# Stepwise substitutions in a minibinder against Immunity protein 26

The target is Immunity protein 26 from Flavobacteriaceae.

Target sequence: MEIGDIIEIEEKGKKAYLQYVKEAKNETLLEKMRVFYEIYDNRPHDVKSVIKDDFFFLDFPYRYGIKEKGVNLVGNIPLPDNFQLPKQFRTENVFGSGWRIVNDGGGSKVVEELNDEQKKLSPYGMWNIPEIFENLKNGWRLENWI

Starting minibinder: PSELIEELMEAVEEFYGKVEEAAVLPPKGLDEVEDALEGFLENGDAETFLDILEEFVEDEFPGSSKVIKAAFKIYQAVKKIEAAN

Here is the predicted structure of the unmutated complex.
Amino acid sequence: MEIGDIIEIEEKGKKAYLQYVKEAKNETLLEKMRVFYEIYDNRPHDVKSVIKDDFFFLDFPYRYGIKEKGVNLVGNIPLPDNFQLPKQFRTENVFGSGWRIVNDGGGSKVVEELNDEQKKLSPYGMWNIPEIFENLKNGWRLENWI
Amino acid sequence: PSELIEELMEAVEEFYGKVEEAAVLPPKGLDEVEDALEGFLENGDAETFLDILEEFVEDEFPGSSKVIKAAFKIYQAVKKIEAAN
């Protein structure tokens, strides 16, 4: 995979689009993607049209043999100039209220409530194809994940 | 009380289902979660079970709201059992 690759995922006749944004640095083999919220019935005629201003980052298991089961490489579009990768991510605290804020270089902290900047943080973790579609179909977005 | 144990086992069954739905590869440590659950049911060792469950979810399913919420239902059921004892 090369930076800027556009990945189409499909489940039950619906399509969604991801873009490869950061190389896997280690043995995890999880590719960092930006995920666009729109779900399509058909592949757009111009794949560039899937690139939207609203998106979130997510680890995606591209290399774990799923590319022949509803995963297609459909193009490559350069990332915008000044594209920035997040240095922090967030996840719900497992046992209790609040959120875990995870640093890209390591370390984390628990906060009881997200501030406005923390509400913009993308999920810390990996979603498979069914989980991506379930969340998008249910109207999940960063701003309502509170 | 058998009703509290039934609530726990329903939460556990839901959790295993969510884990299966979310997994790409067999998750590491599910056998340890199962063993720790058995230890809780036999000996009442809630702390060990909940610590192992929390670590499993943090390591294998971070950011998965479905899995995290299912794990929290187990946590709540365990706490109800502890309060009843």

All structures and binding effects here are computed estimates, untested by experiment.

## Step 1: Ala71Asp

For Ala71Asp, the predicted outcome is a large loss of affinity. Ala71, in binder helix 4, grazes target Val94 and Phe95, whereas the variant has no reliable placement. Burying a carboxylate beside these hydrophobic residues is probably costly. The starting design remains the incumbent, the best design so far.

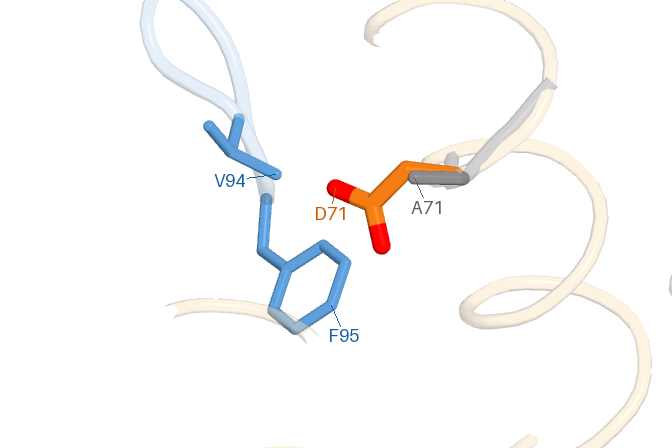
Ala71Asp overlaid on the incumbent's pose near Val94 and Phe95, with the old side chain gray, the new one orange and target residues blue. The close-ups each come from a single predicted structure, whose polar contacts are dashed; a bond that most other predictions lack is treated as absent in the text.

## Step 2: Ala22Tyr and Glu60Asn

The Ala22Tyr and Glu60Asn changes seem to help predicted binding. In binder helix 1, position 22 keeps its backbone hydrogen bond to target Asn128, and the new ring lies against target Pro130 and Glu131. In helix 3, Asn60 brushes target Met126, where Glu60 had no lasting contact.

The added surface may outweigh the loss of binder Val24's packing on target Tyr64 and of the salt bridges from binder Glu58 and Lys66 to target Arg100 and Glu134. Neither substitution can be credited alone, and both enter the incumbent.

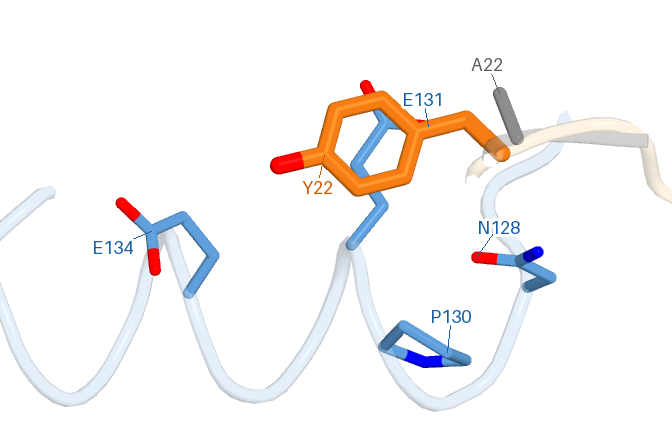
Ala22Tyr beside target Asn128, Pro130, Glu131 and Glu134.

## Step 3: Glu54Leu and Ser65Tyr

The modeled binding verdict on Glu54Leu with Ser65Tyr: greatly worsened. No dependable complex emerges. In the incumbent, Glu54 in helix 3 rests against target Val94 and Phe95, while Ser65 in helix 4 hydrogen-bonds to target Glu92 and Trp145. Tyrosine may be too bulky for that polar site, though Leu54 could also be responsible. Neither is kept.

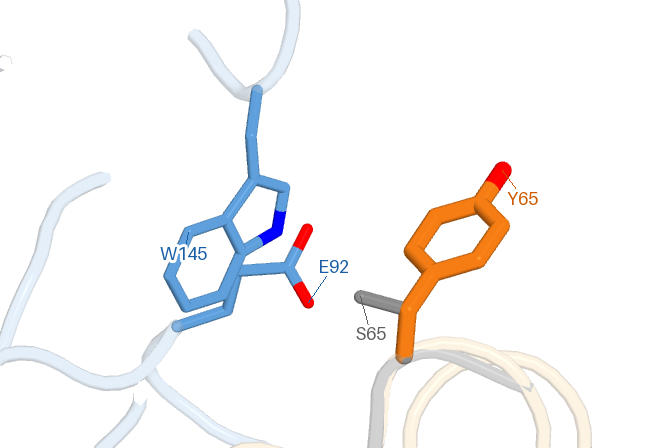
Ser65Tyr overlaid on the incumbent's pose near target Glu92 and Trp145.

## Step 4: Leu25Lys and Tyr75Gln

Leu25Lys with Tyr75Gln is predicted to be roughly binding-neutral. Binder loop position 25 has no stable contact before or after. Gln75, in helix 4, still meets target Phe95, although binder Phe72 stops doing so. An aromatic ring at 75 appears dispensable. The incumbent stands.

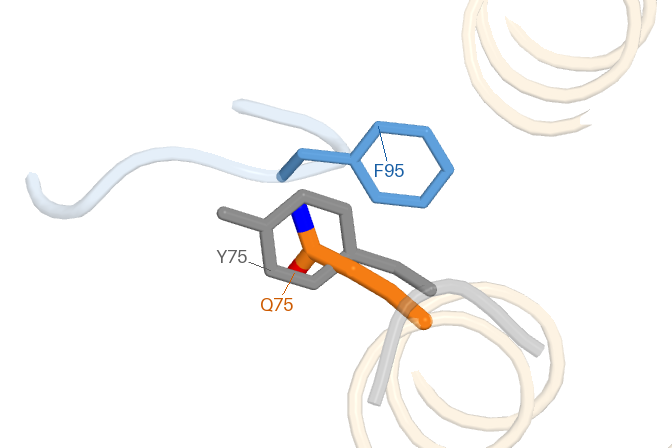
Tyr75Gln beside target Phe95.

## Step 5: Tyr22Phe and Glu54Asp

Relative to the incumbent, Tyr22Phe with Glu54Asp is predicted to strongly disfavor complex formation. The variant cannot be placed with confidence and is dropped. Phe22 removes a hydroxyl near target Glu131, while the shorter Asp54 offers less hydrocarbon to target Val94 and Phe95. Either could matter.

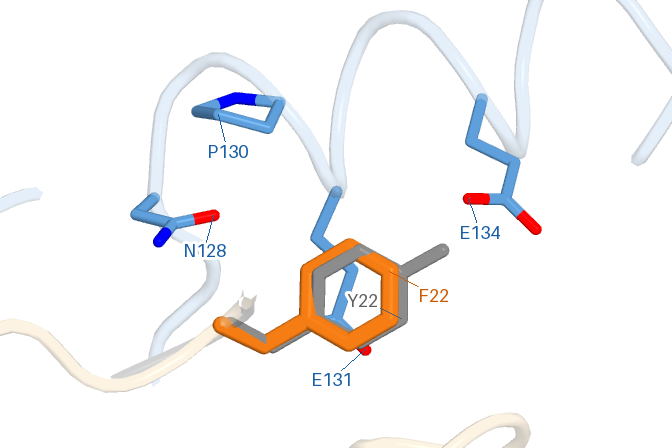
Tyr22Phe near target Asn128, Pro130, Glu131 and Glu134.

## Step 6: Leu50Phe

Given Leu50Phe, computed binding drops. Both side chains at this helix 3 position contact target Phe95, so the contacts do not explain the loss. The rigid ring may simply fit less well. Leucine stays.

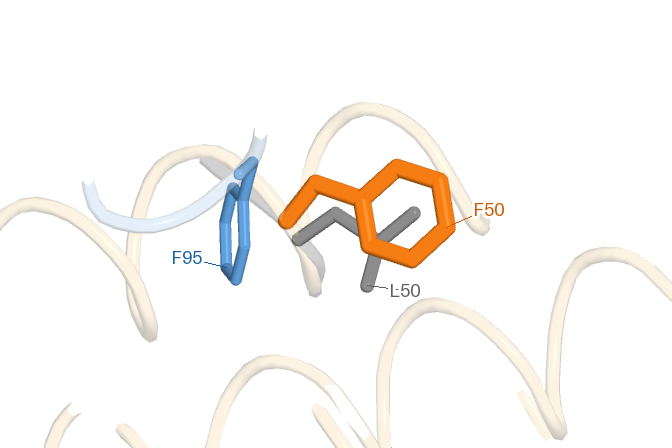
Leu50Phe beside target Phe95.

## Step 7: Tyr75Met

For Tyr75Met, the prediction is essentially no change in affinity. Methionine takes over the contact with target Phe95, as glutamine did, suggesting that various long side chains can serve here. The incumbent retains tyrosine.

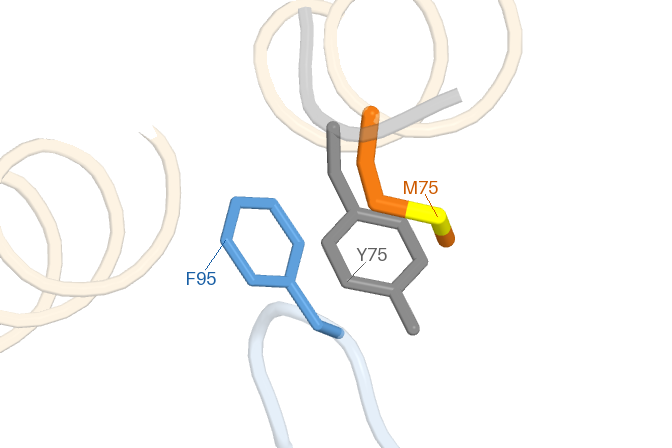
Tyr75Met beside target Phe95.

## Step 8: Tyr22Phe and Asn60Arg

The Tyr22Phe and Asn60Arg changes seem to hurt modeled binding badly. No credible pose results, and both are discarded. Arginine puts a long, charged side chain where asparagine only skimmed target Met126. Phe22 recurs from step 5, casting suspicion on the missing hydroxyl, but again it has a companion substitution.

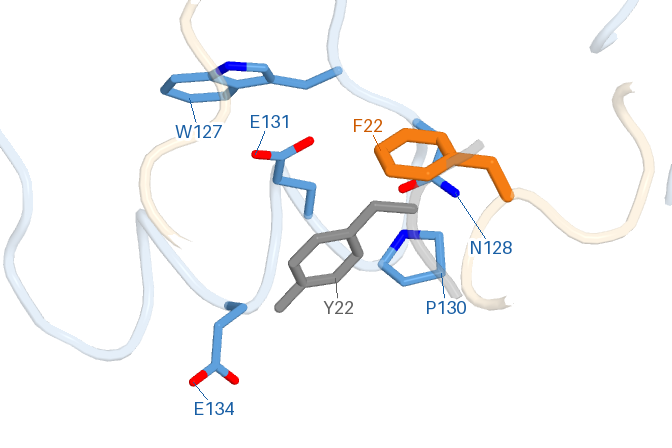
Tyr22Phe overlaid on the incumbent's pose near target Trp127, Asn128, Pro130, Glu131 and Glu134.

## Step 9: Tyr22Gln and Val24Pro

The predicted verdict on Tyr22Gln with Val24Pro: much worsened. The binding mode becomes uncertain. Glutamine gives up the ring that covered target Pro130 and Glu131. Proline may distort the binder loop where Val24 nestles against target Pro61, Met126 and Asn128. The incumbent is unchanged.

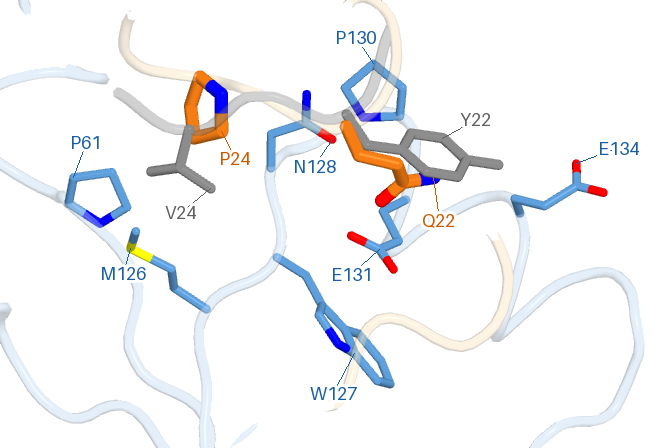
Val24Pro and Tyr22Gln overlaid on the incumbent's pose near target Pro61, Met126, Trp127, Asn128, Pro130, Glu131 and Glu134.

## Step 10: Ile68Met and Phe72Leu

Ile68Met with Phe72Leu is a large loss for predicted binding. In helix 4, Met68 keeps isoleucine's contact with target Val94 and adds target Glu92. Leu72, however, only grazes target Val94 and Phe95, whereas phenylalanine sat against Phe95.

Binder Leu50 also loses target Phe95, binder Glu54 loses target Val94, and binder Ser65 loses its hydrogen bond to target Glu92. The whole patch seems to loosen, and the pair is rejected.

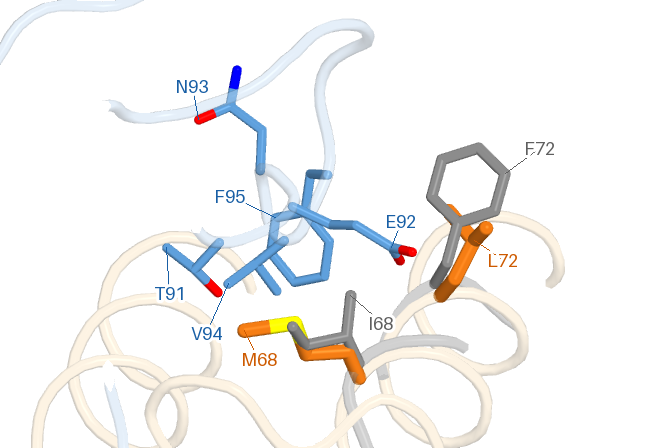
Ile68Met and Phe72Leu beside target Thr91, Glu92, Asn93, Val94 and Phe95.

## Step 11: Glu21Ile and Leu53Phe

Compared with the incumbent, Glu21Ile with Leu53Phe seems to disfavor the modeled complex. Position 21 in helix 1 keeps its backbone hydrogen bond to target Asn128, and position 53 in helix 3 still contacts target Phe95. Binder Ala23 loses its own backbone bond to Asn128, perhaps because one of the new side chains shifts the fit. Neither is adopted.

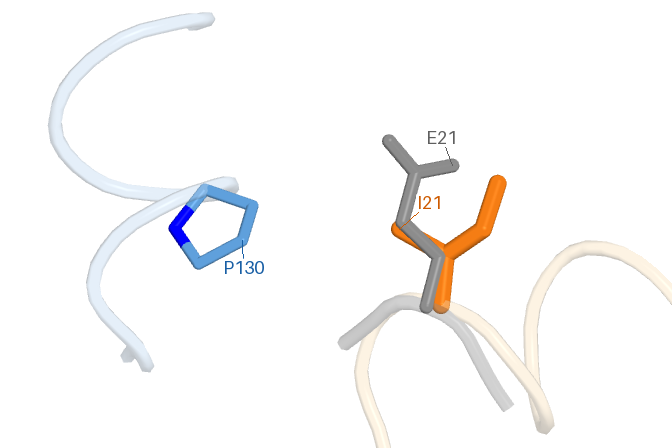
Glu21Ile near target Pro130.

## Step 12: Ala23Tyr and Gly63His

With Ala23Tyr and Gly63His, expected binding falls sharply. The variant has no trustworthy pose and is set aside. Both original loop residues bind through their backbones: Ala23 to target Asn128, and Gly63 to target Thr91, Tyr124 and Trp127. Such close approaches probably leave little room for rings, especially at 63.

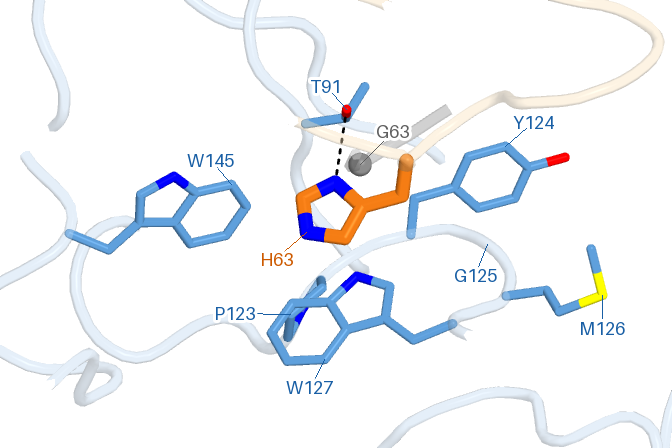
Gly63His amid target Thr91, Pro123, Tyr124, Gly125, Met126, Trp127 and Trp145.

## Step 13: Pro62Ala and Phe72Arg

For Pro62Ala with Phe72Arg, the predicted outcome is a gain of affinity. In the binder loop, Ala62 keeps proline's contact with target Tyr124 but releases target Gly125. Position 72 trades packing on target Phe95 for a salt bridge with target Glu92 and hydrogen bonds to the backbone of target Asn93 and Val94. Binder Ala71 now settles against Phe95.

Arginine can reach polar partners that neither phenylalanine nor leucine can satisfy, a plausible explanation, though Ala62 may contribute. Both join the incumbent.

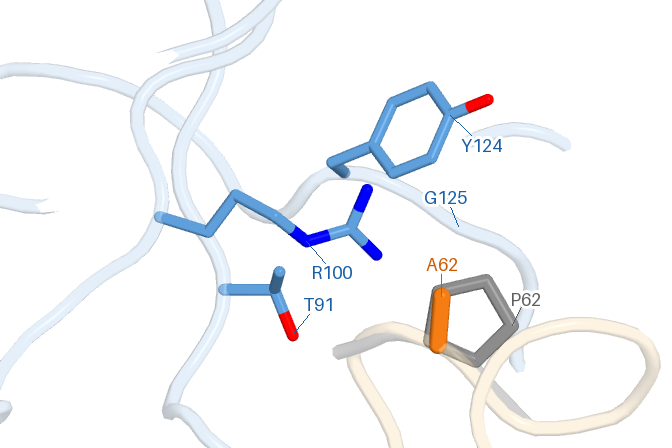
Pro62Ala near target Thr91, Arg100, Tyr124 and Gly125.

## Step 14: Leu25Asn and Ile68Leu

The Leu25Asn and Ile68Leu changes seem to hurt computed binding. Asn25 rests on target Tyr64, which Leu25 only brushed, along with target Met126. Leu68 adds target Glu92 to its Val94 contact.

However, binder Val24 loses target Trp127, and binder Ser65 loses its hydrogen bond to Glu92. That bond also vanished in the Met68 variant, so reshaping position 68 may disturb it. The incumbent holds.

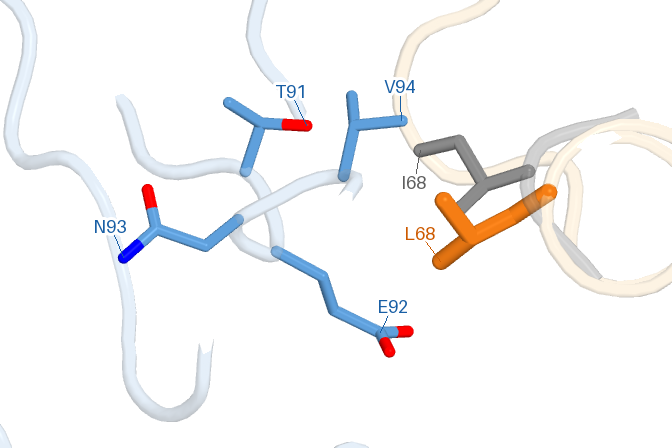
Ile68Leu beside target Thr91, Glu92, Asn93 and Val94.

## Step 15: Tyr22Gly and Leu25Glu

The computed binding verdict on Tyr22Gly with Leu25Glu: severely worsened. No convincing complex forms. Glycine removes the packing on target Pro130 and Glu131 and may weaken helix 1, while glutamate brings charge near target Tyr64 and Met126. The effects cannot be separated, and neither substitution is retained.

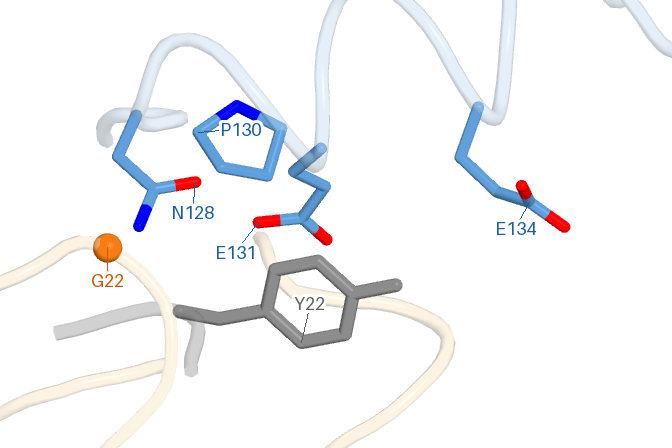
Tyr22Gly overlaid on the incumbent's pose near target Asn128, Pro130, Glu131 and Glu134.

## Step 16: Pro1Met

Pro1Met is about binding-neutral in the prediction. The binder's first residue makes no persistent target contact in either form. A salt bridge between binder Glu58 and target Arg100 reappears, without evident benefit. Proline stays.

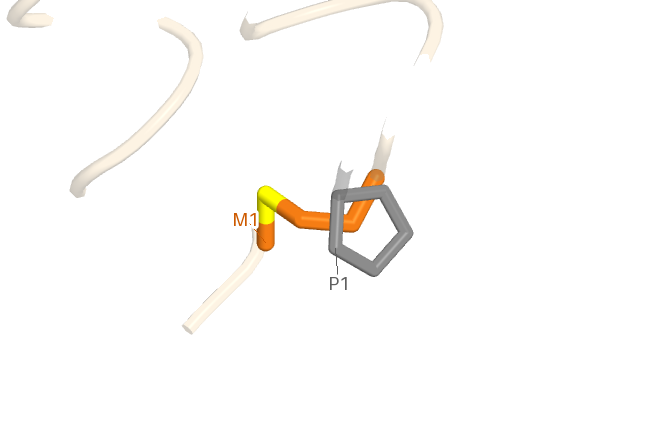
Pro1Met, with no target residue close enough to draw.

## Step 17: Glu21Arg

Relative to the incumbent, Glu21Arg is predicted to favor complex formation. The backbone hydrogen bond to target Asn128 persists, and arginine adds a salt bridge with target Glu134, which faced Glu21's like charge in the starting design. Binder Lys66 also packs against Glu134, while binder Arg72 loses its salt bridge with target Glu92. Charge complementarity likely explains the gain from this single substitution, which is kept.

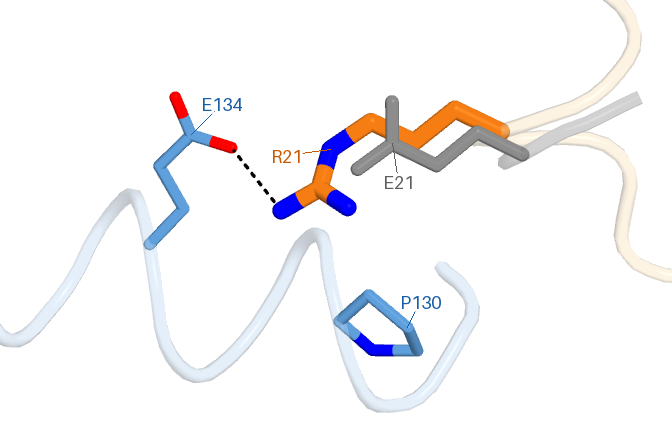
Glu21Arg near target Pro130 and Glu134.

## What this target wants from a binder

The best design carries Glu21Arg, Ala22Tyr, Glu60Asn, Pro62Ala and Phe72Arg. It is predicted to bind far better than the start, with a confidently modeled interface.

Final minibinder: PSELIEELMEAVEEFYGKVERYAVLPPKGLDEVEDALEGFLENGDAETFLDILEEFVEDNFAGSSKVIKAARKIYQAVKKIEAAN

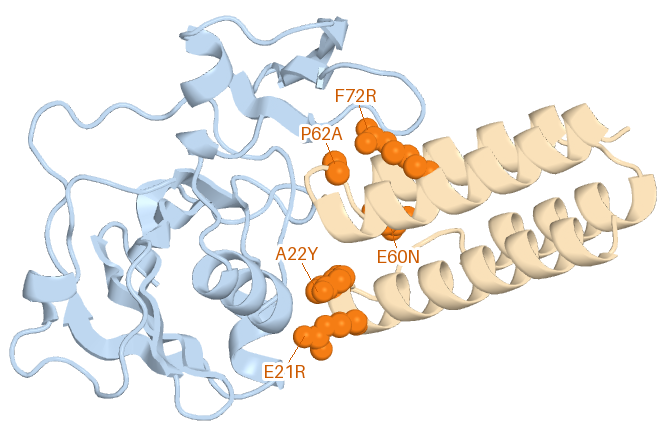
The final complex, with the target pale blue, the binder pale orange and side chains that differ from the start as orange spheres.

The predictions favor backbone hydrogen bonds from binder positions 21 to 23 to target Asn128, with Val24 packed alongside. They favor a positive charge at 21 and tyrosine at 22, both engaging target Glu134, the tyrosine through a hydrogen bond in the final model. Every replacement of Tyr22 fared much worse, although none was tested alone.

In the binder's central loop and the start of helix 4, the models favor small residues: Gly63 for close backbone bonding, Ser64 for target Glu131, and Ser65 for target Glu92 and Trp145.

Around target Val94 and Phe95, they favor aliphatic packing from binder Leu50, Leu53, Val57, Ile68 and Ala71, joined by Glu54, with Arg72 bonding to the target backbone. Binder positions 1 and 75 appear tolerant.

The clearest things to avoid, by these predictions, are aspartate at 71 and phenylalanine at 50. Paired substitutions also caution against bulky rings at 23, 53, 63 and 65, proline at 24, and replacing Glu54 or Ile68.